Substitutions in a minibinder against a four helix bundle protein

The target is a four helix bundle protein from Bacteroidota.

Target sequence: MNEVASNVIPDRTFRFAQKIVGLCRWLQQEKKEYVLSKQLLRSGTSIGANSREAQEAESKADFIHKFSIANKESIETNYWLELLEASELILDYPDYQEVMEEGKEIKNILTSIIRTSKGVRKS

Starting binder sequence: MIEEIEKYLKILGDEDWAQIFKNAKKLAKEAENESETSRELVRDFLNTFLIFTEKMARRKLAAQQ

Structure prediction before any mutation:
């Protein structure tokens, strides 16, 4: 079997990262917002990066750790998006609600995966 | 994908991995009636898990020789 063909259909977290790049670029260009957008860019693109690194994990602990980092980044990303919404900085970005909903879904799934992994360790 | 993961988990014999896989399968079943995002996220995790468990299973088999 081939490893995953990255050129055919990118991972959902990679496509989410592309949406984050677009939103952050818009924030910088249209709103001249450079501080929160940098935070959002870093955290939002790190979710997929850490998830992908799990493919190269050297142990069970390393695999779980990579997804724990991805989960932490997803929580931070949702915080920045909520702050930007509450600050009325993204309300006129055409698809901001889709970005926020996707961010919530990513966090929920990663949290569920990590909760089970940590529960197994404690048992 | 599911069948391949099961093959590698049998080789590994690790209850922790089996529990993680069982939870991922449950999430996949729940996601069938959820958003495309949820379905794709679980599928992406399972694919990553497959790649990792294949690597670990191959190492275990190689170590037995």
């Amino acid at each position: 079997m081939n490893e995953v063909a990255s050129n055919v259909i990118p991972d959902r977290t990679f496509r989410f990262a592309q949406k984050i790049v677009g939103l952050c670029r818009w924030l910088q260009q249209e709103k001249k917002e450079y501080v929160l957008s940098k935070q959002l860019l870093r955290s939002g693109t790190s979710i997929g990066a850490n998830s992908r690194e799990a493919q190269e994990a050297e142990s069970k602990a390393d695999f779980i750790h990579k997804f724990s980092i991805a989960n932490k980044e997803s929580i931070e990303t949702n915080y920045w998006l909520e702050l930007l919404e509450a600050s009325e900085l993204i309300l006129d970005y055409p698809d901001y609600q889709e970005v926020m909903e996707e961010g919530k879904e990513i966090k929920n799934i990663l949290t569920s995966i990590i909760r089970t992994s940590k529960g197994v360790r404690k048992s | 994908m599911i069948e391949e993961i099961e093959k590698y988990l049998k080789i590994l014999g690790d209850e922790d991995w089996a529990q993680i896989f069982k939870n991922a399968k449950k999430l996949a079943k729940e996601a069938e009636n959820e958003s495309e995002t949820s379905r794709e996220l679980v599928r992406d995790f399972l694919n990553t898990f497959l790649i990792f468990t294949e690597k670990m299973a191959r190492r275990k088999l190689a170590a037995q020789q």

All structures and outcomes here come from computational predictions assessed at the binding interface, and none is measured.

The first mutant carries F52L, and its complex with the target is predicted to be far looser than that of the starting design. In the binder's third helix, F52 rests against target A57, S59 and F63. Leucine still reaches A57 and F63 but loses S59. Nearby, binder I51 parts from target Q55, and binder K55 loses its hydrogen bond to the backbone of target E56. Both side chains are hydrophobic, so the ring's size and flat shape probably matter. F52 stays.

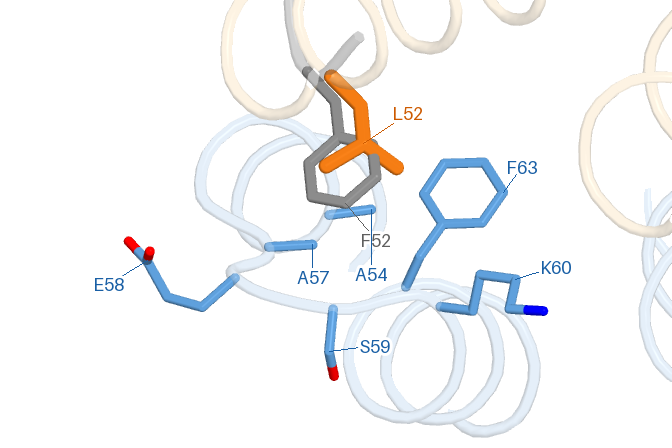
F52L beside target A57, S59 and F63, with the old side chain in gray, the new one in orange and target residues in blue. Dashes in these pictures mark polar contacts in a single prediction; the text follows the consensus of the predictions, so the two can differ.

In terms of predicted binding, D14S+D16F+Q19N is a step backward from the starting design. Binder D14, in a loop, and D16, in the second helix, both form salt bridges with target K60, and the mutant gives these up. Its F16 lies against target K60, I64 and V120, while N19 only grazes the V120 that Q19 leaned on. The added hydrophobic contact may not repay the lost charge pairing, though the substitutions cannot be judged separately. None is kept.

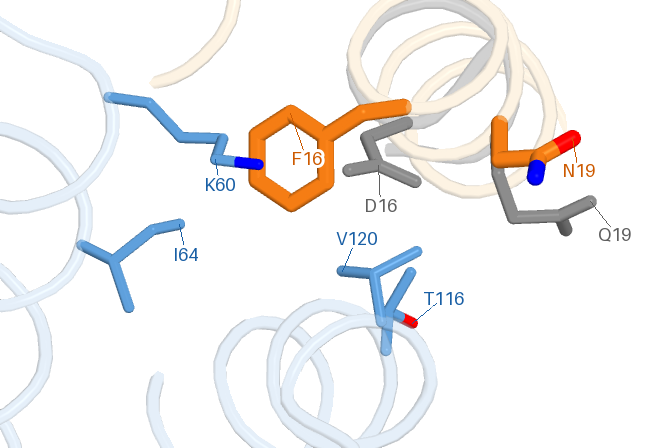
D16F and Q19N with target K60, I64, T116 and V120.

S35V+L41E+M56E is expected to weaken the complex greatly. Binder L41, in the third helix, nestles against target R12, I106 and I109, whereas glutamate keeps only I109. In the preceding loop, valine cannot make the hydrogen bond from binder S35 to target E105, although binder S38 gains one. Binder M56 had little contact to lose. A charge placed among isoleucines is a plausible cause, but it is not isolated here. The starting design remains the best so far.

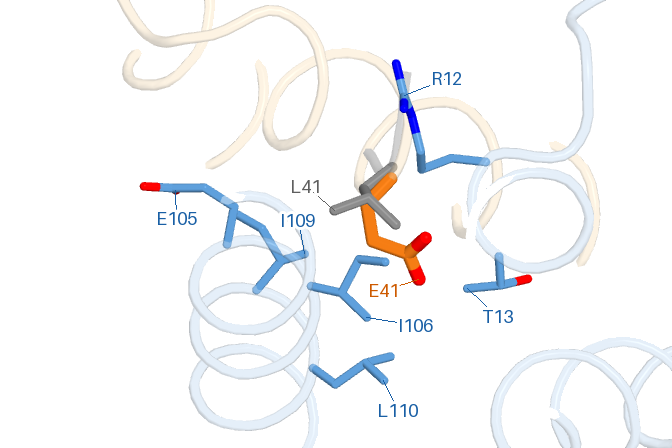
L41E with target R12, E105, I106 and I109.

With L41K alone, the modelled complex is far looser than with the best design so far. Lysine touches target T13 and I109 but loses R12 and I106. Since charges of both signs have now fared badly here, this patch seems to prefer a nonpolar side chain. The lysine is dropped.

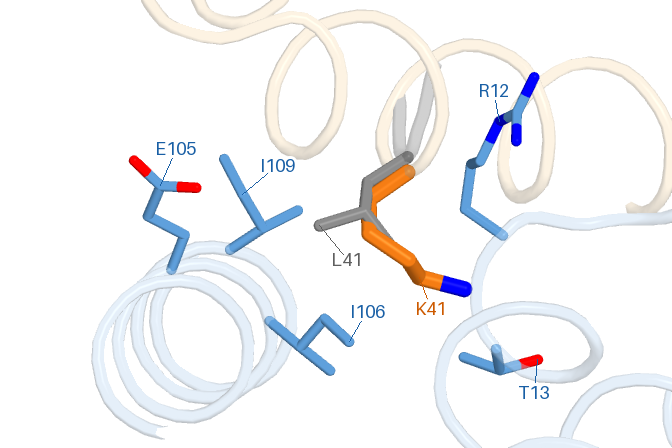
L41K with target R12, T13, I106 and I109.

For predicted binding, I2Y+F45Y+T48S is an improvement over the best design so far. In the binder's third helix, Y45 keeps the contacts that phenylalanine made with target F63, F67 and I113. Binder T48 sat against target A54, Q55, F63 and F67, while the smaller serine stays on F67 and forms a hydrogen bond with Q55. Binder N23 also gains a hydrogen bond to the backbone of target T116. Position 2, in the binder's first helix, has no lasting contact either way. The gain may come from adding polar bonds around an intact aromatic cluster, but no single substitution can take the credit. All three are carried forward.

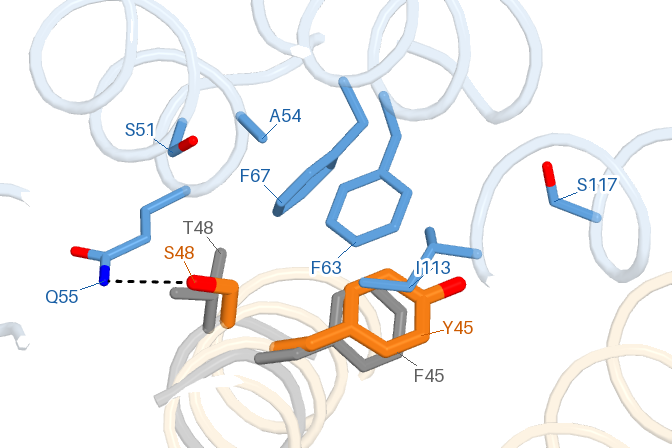
T48S and F45Y with target Q55, F63, F67 and I113.

E15D is expected to leave the complex essentially unchanged. Although this second-helix position lies between binder D14 and D16, neither glutamate nor aspartate steadily contacts the target from it, and the charge is the same. E15 stays.

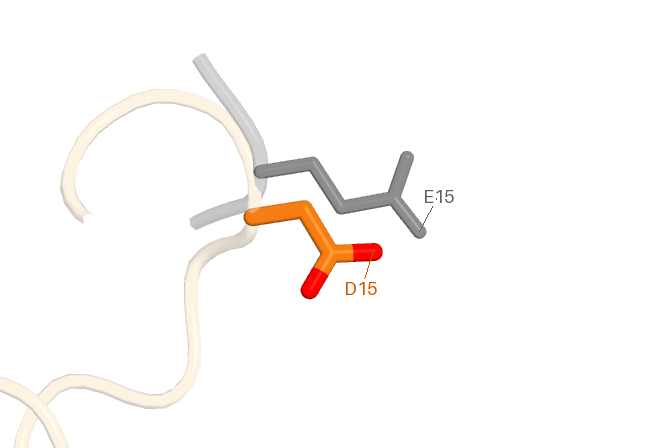
E15D, with no target residue close enough to be drawn.

The mutant E34K+S38A+Y45F is predicted to form a looser complex than the best design so far. Binder loop residue 34 loses a faint contact with target I109, while A38 touches I109 just as serine did. Binder F45 meets the same target residues as tyrosine, but the hydrogen bond from binder N23 to the target T116 backbone disappears. Removing the tyrosine hydroxyl may be responsible, though this mutant alone cannot show it. It is set aside.

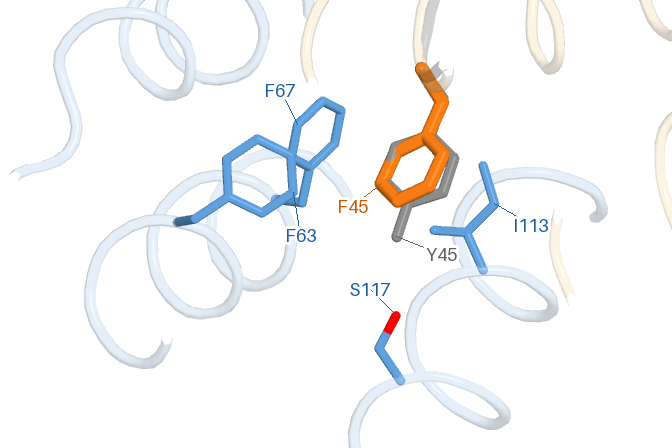
Y45F with target F63, F67, I113 and S117.

Taken alone, S38A is neither a gain nor a loss in predicted binding. Either side chain at this third-helix position rests on target I109, and the lost contact between binder L41 and target R12 has no evident cost. The previous setback therefore more likely arises from E34K, Y45F or the combination. S38 is retained.

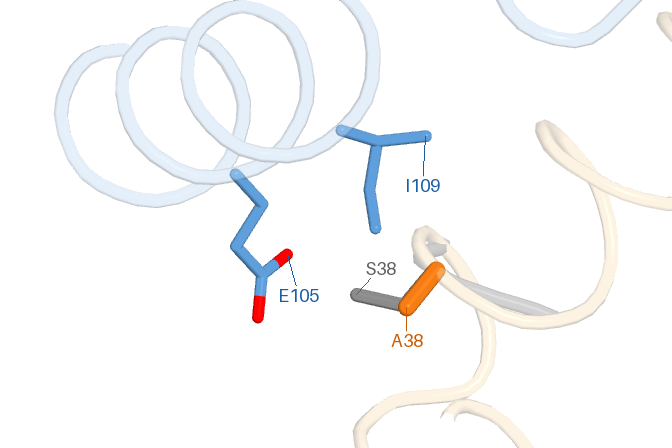
S38A with target E105 and I109.

L41V is expected to strengthen the complex. Valine keeps target R12 and I109 and gives up I106, which binder T37 now reaches, while binder M56 loses contact with target E58. Unlike glutamate and lysine, valine leaves the site nonpolar, and its shorter side chain may let this end of the helix settle more comfortably. L41V joins the best design so far.

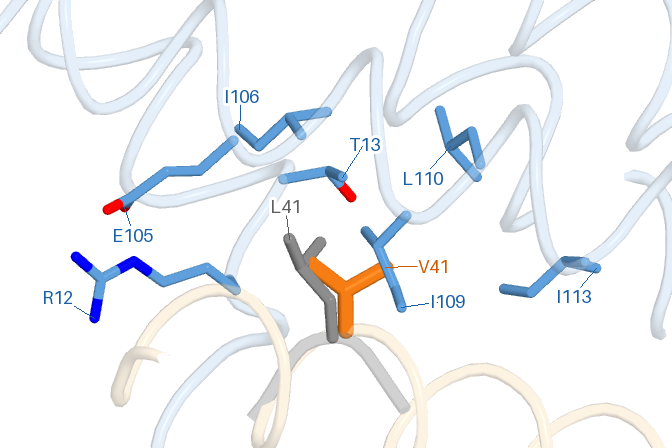
L41V with target R12, I106, I109 and L110.

The complex bearing N33T is predicted to be about as tight as with the best design so far. Neither asparagine nor threonine engages the target from this spot at the end of the binder's second helix, which probably explains the indifference. The substitution is not kept.

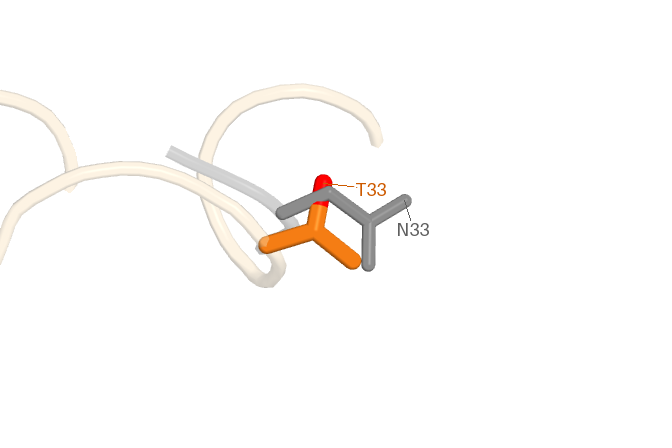
N33T, with no target residue near enough to appear.

In computed binding, E34R is neither a gain nor a loss. The binder's loop glutamate only brushes target I109, and arginine just as lightly brushes N108, I109 and S112. A positive charge is thus tolerated here, which points toward Y45F as the cost in E34K+S38A+Y45F. That remains an inference, because arginine is not lysine and the binder has since changed. E34 stays.

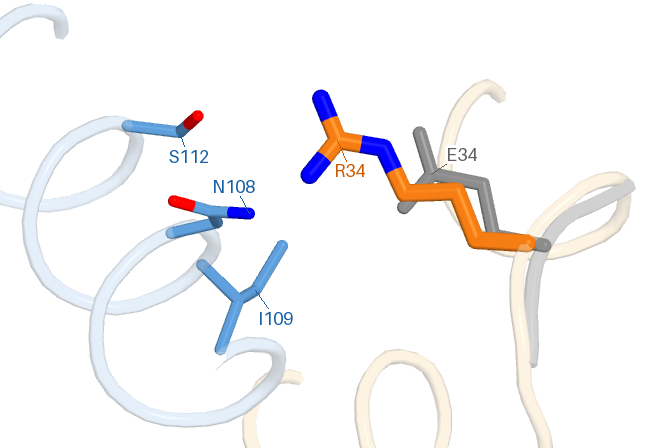
E34R with target N108, I109 and S112.

E36Q is expected to leave the complex much as it is. At the start of the binder's third helix, glutamate and glutamine both merely skim target R12, so removing the charge breaks no salt bridge. The best design so far is unchanged.

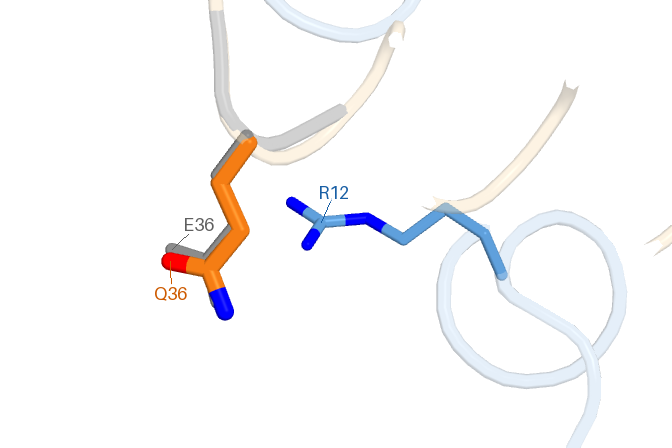
E36Q with target R12.

With D14T+D16E+L27Q, the predicted complex is far looser than with the best design so far. Binder E16 preserves its salt bridge to target K60, but T14 cannot replace the one made by D14. In the second helix, binder Q27 keeps leucine's contact with target S112 and loses I113, and the hydrogen bond from binder N23 to target T116 also goes. Both mutants that remove D14 do worse, suggesting that its charge matters, although neither changes it alone. These substitutions are discarded.

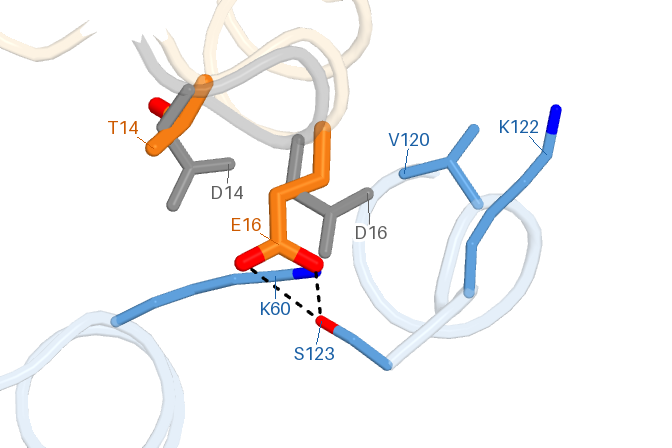
D16E and D14T with target K60, V120, K122 and S123.

For predicted binding, L27K is about level with the best design so far. Lysine also loses target I113, but it stays against S112 and adds a hydrogen bond to it, while binder V41 picks up target L110. Leucine therefore looks replaceable here. This fits a role for D14 in the previous result, although lysine may compensate in a way that glutamine does not. L27 stays.

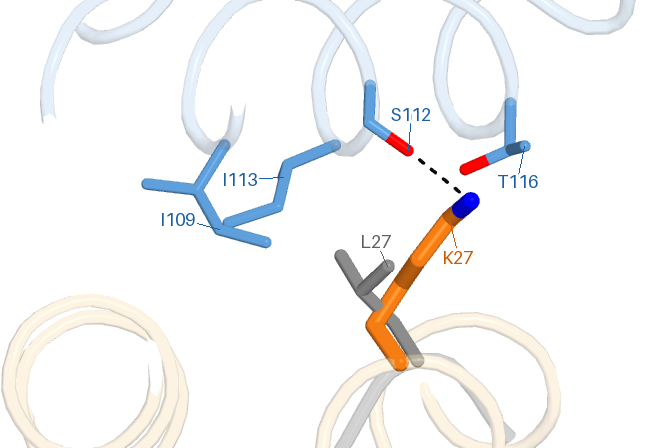
L27K with target I109, S112, I113 and T116.

F49D is expected to weaken the complex severely. Binder F49, in the third helix, lies against target F63. With aspartate, the binder cannot be placed reliably on the target, so there are no new contacts to interpret. Presumably, replacing a ring with a small charged group both removes hydrophobic contact and puts a charge where water cannot easily reach it. F49 is retained.

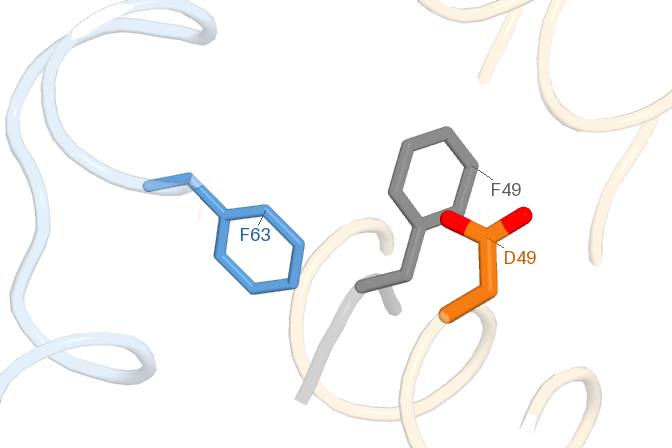
F49D with target F63.

The complex bearing W17L is predicted to be tighter than with the best design so far. Tryptophan and leucine both touch target K60 from the binder's second helix, so that contact does not explain the gain. Elsewhere, binder I20 now reaches target I64 and S117, and binder M56 regains target E58. Removing the bulky ring may let the second helix lie closer to the target. W17L is kept.

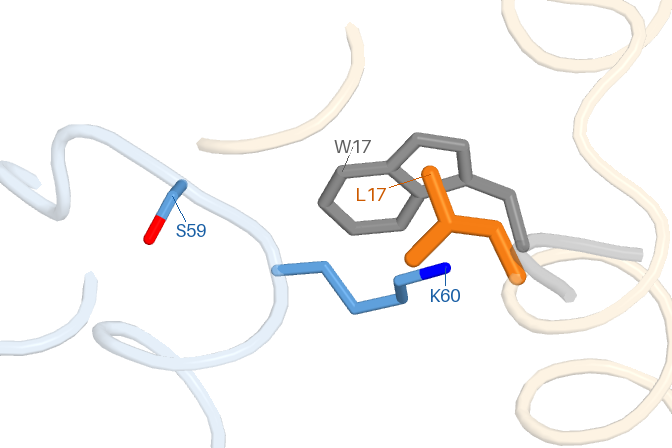
W17L with target S59 and K60.

The best design overall carries I2Y+W17L+L41V+F45Y+T48S. It is predicted to bind far better than the starting design, and its interface is modelled with confidence.

Final binder sequence: MYEEIEKYLKILGDEDLAQIFKNAKKLAKEAENESETSREVVRDYLNSFLIFTEKMARRKLAAQQ

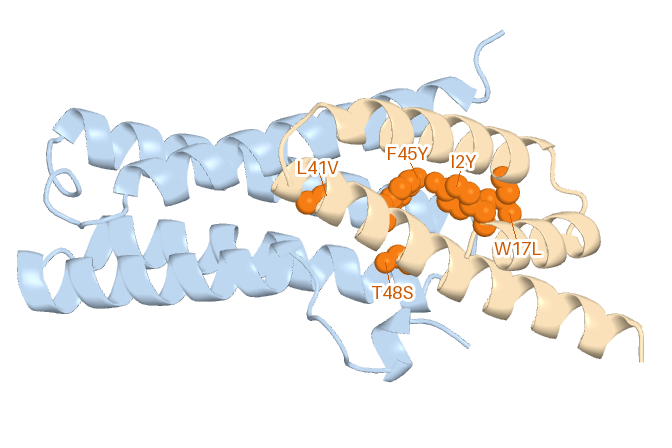
The whole final complex, with the target in pale blue, the binder in pale orange and the side chains that differ from the start as orange spheres.

The predictions favor a binder whose third helix presents aromatic rings around target F63. Binder F49 and F52 have the most direct support, since aspartate at 49 and even leucine at 52 are very costly. Binder Y45, against target F63, F67 and I113, and binder S48, hydrogen bonded to target Q55, are favored as part of a group of substitutions. Larger is not always better: a compact nonpolar valine suits binder position 41, beside target R12 and I109, and leucine does better than tryptophan at binder position 17.

Around this core, the predictions favor keeping acidic residues at binder positions 14 and 16 opposite target K60, though that evidence comes from combined substitutions. The final model also pairs binder E40 with target R12 and R15, and binder K55 and R59 with target E58, but no mutant tests these. Binder positions 15, 27, 33, 34, 36 and 38 tolerate the single substitutions tried, without benefit. The changes to avoid are a charge at binder position 41, the loss of the ring at 49 or 52, and probably the removal of D14.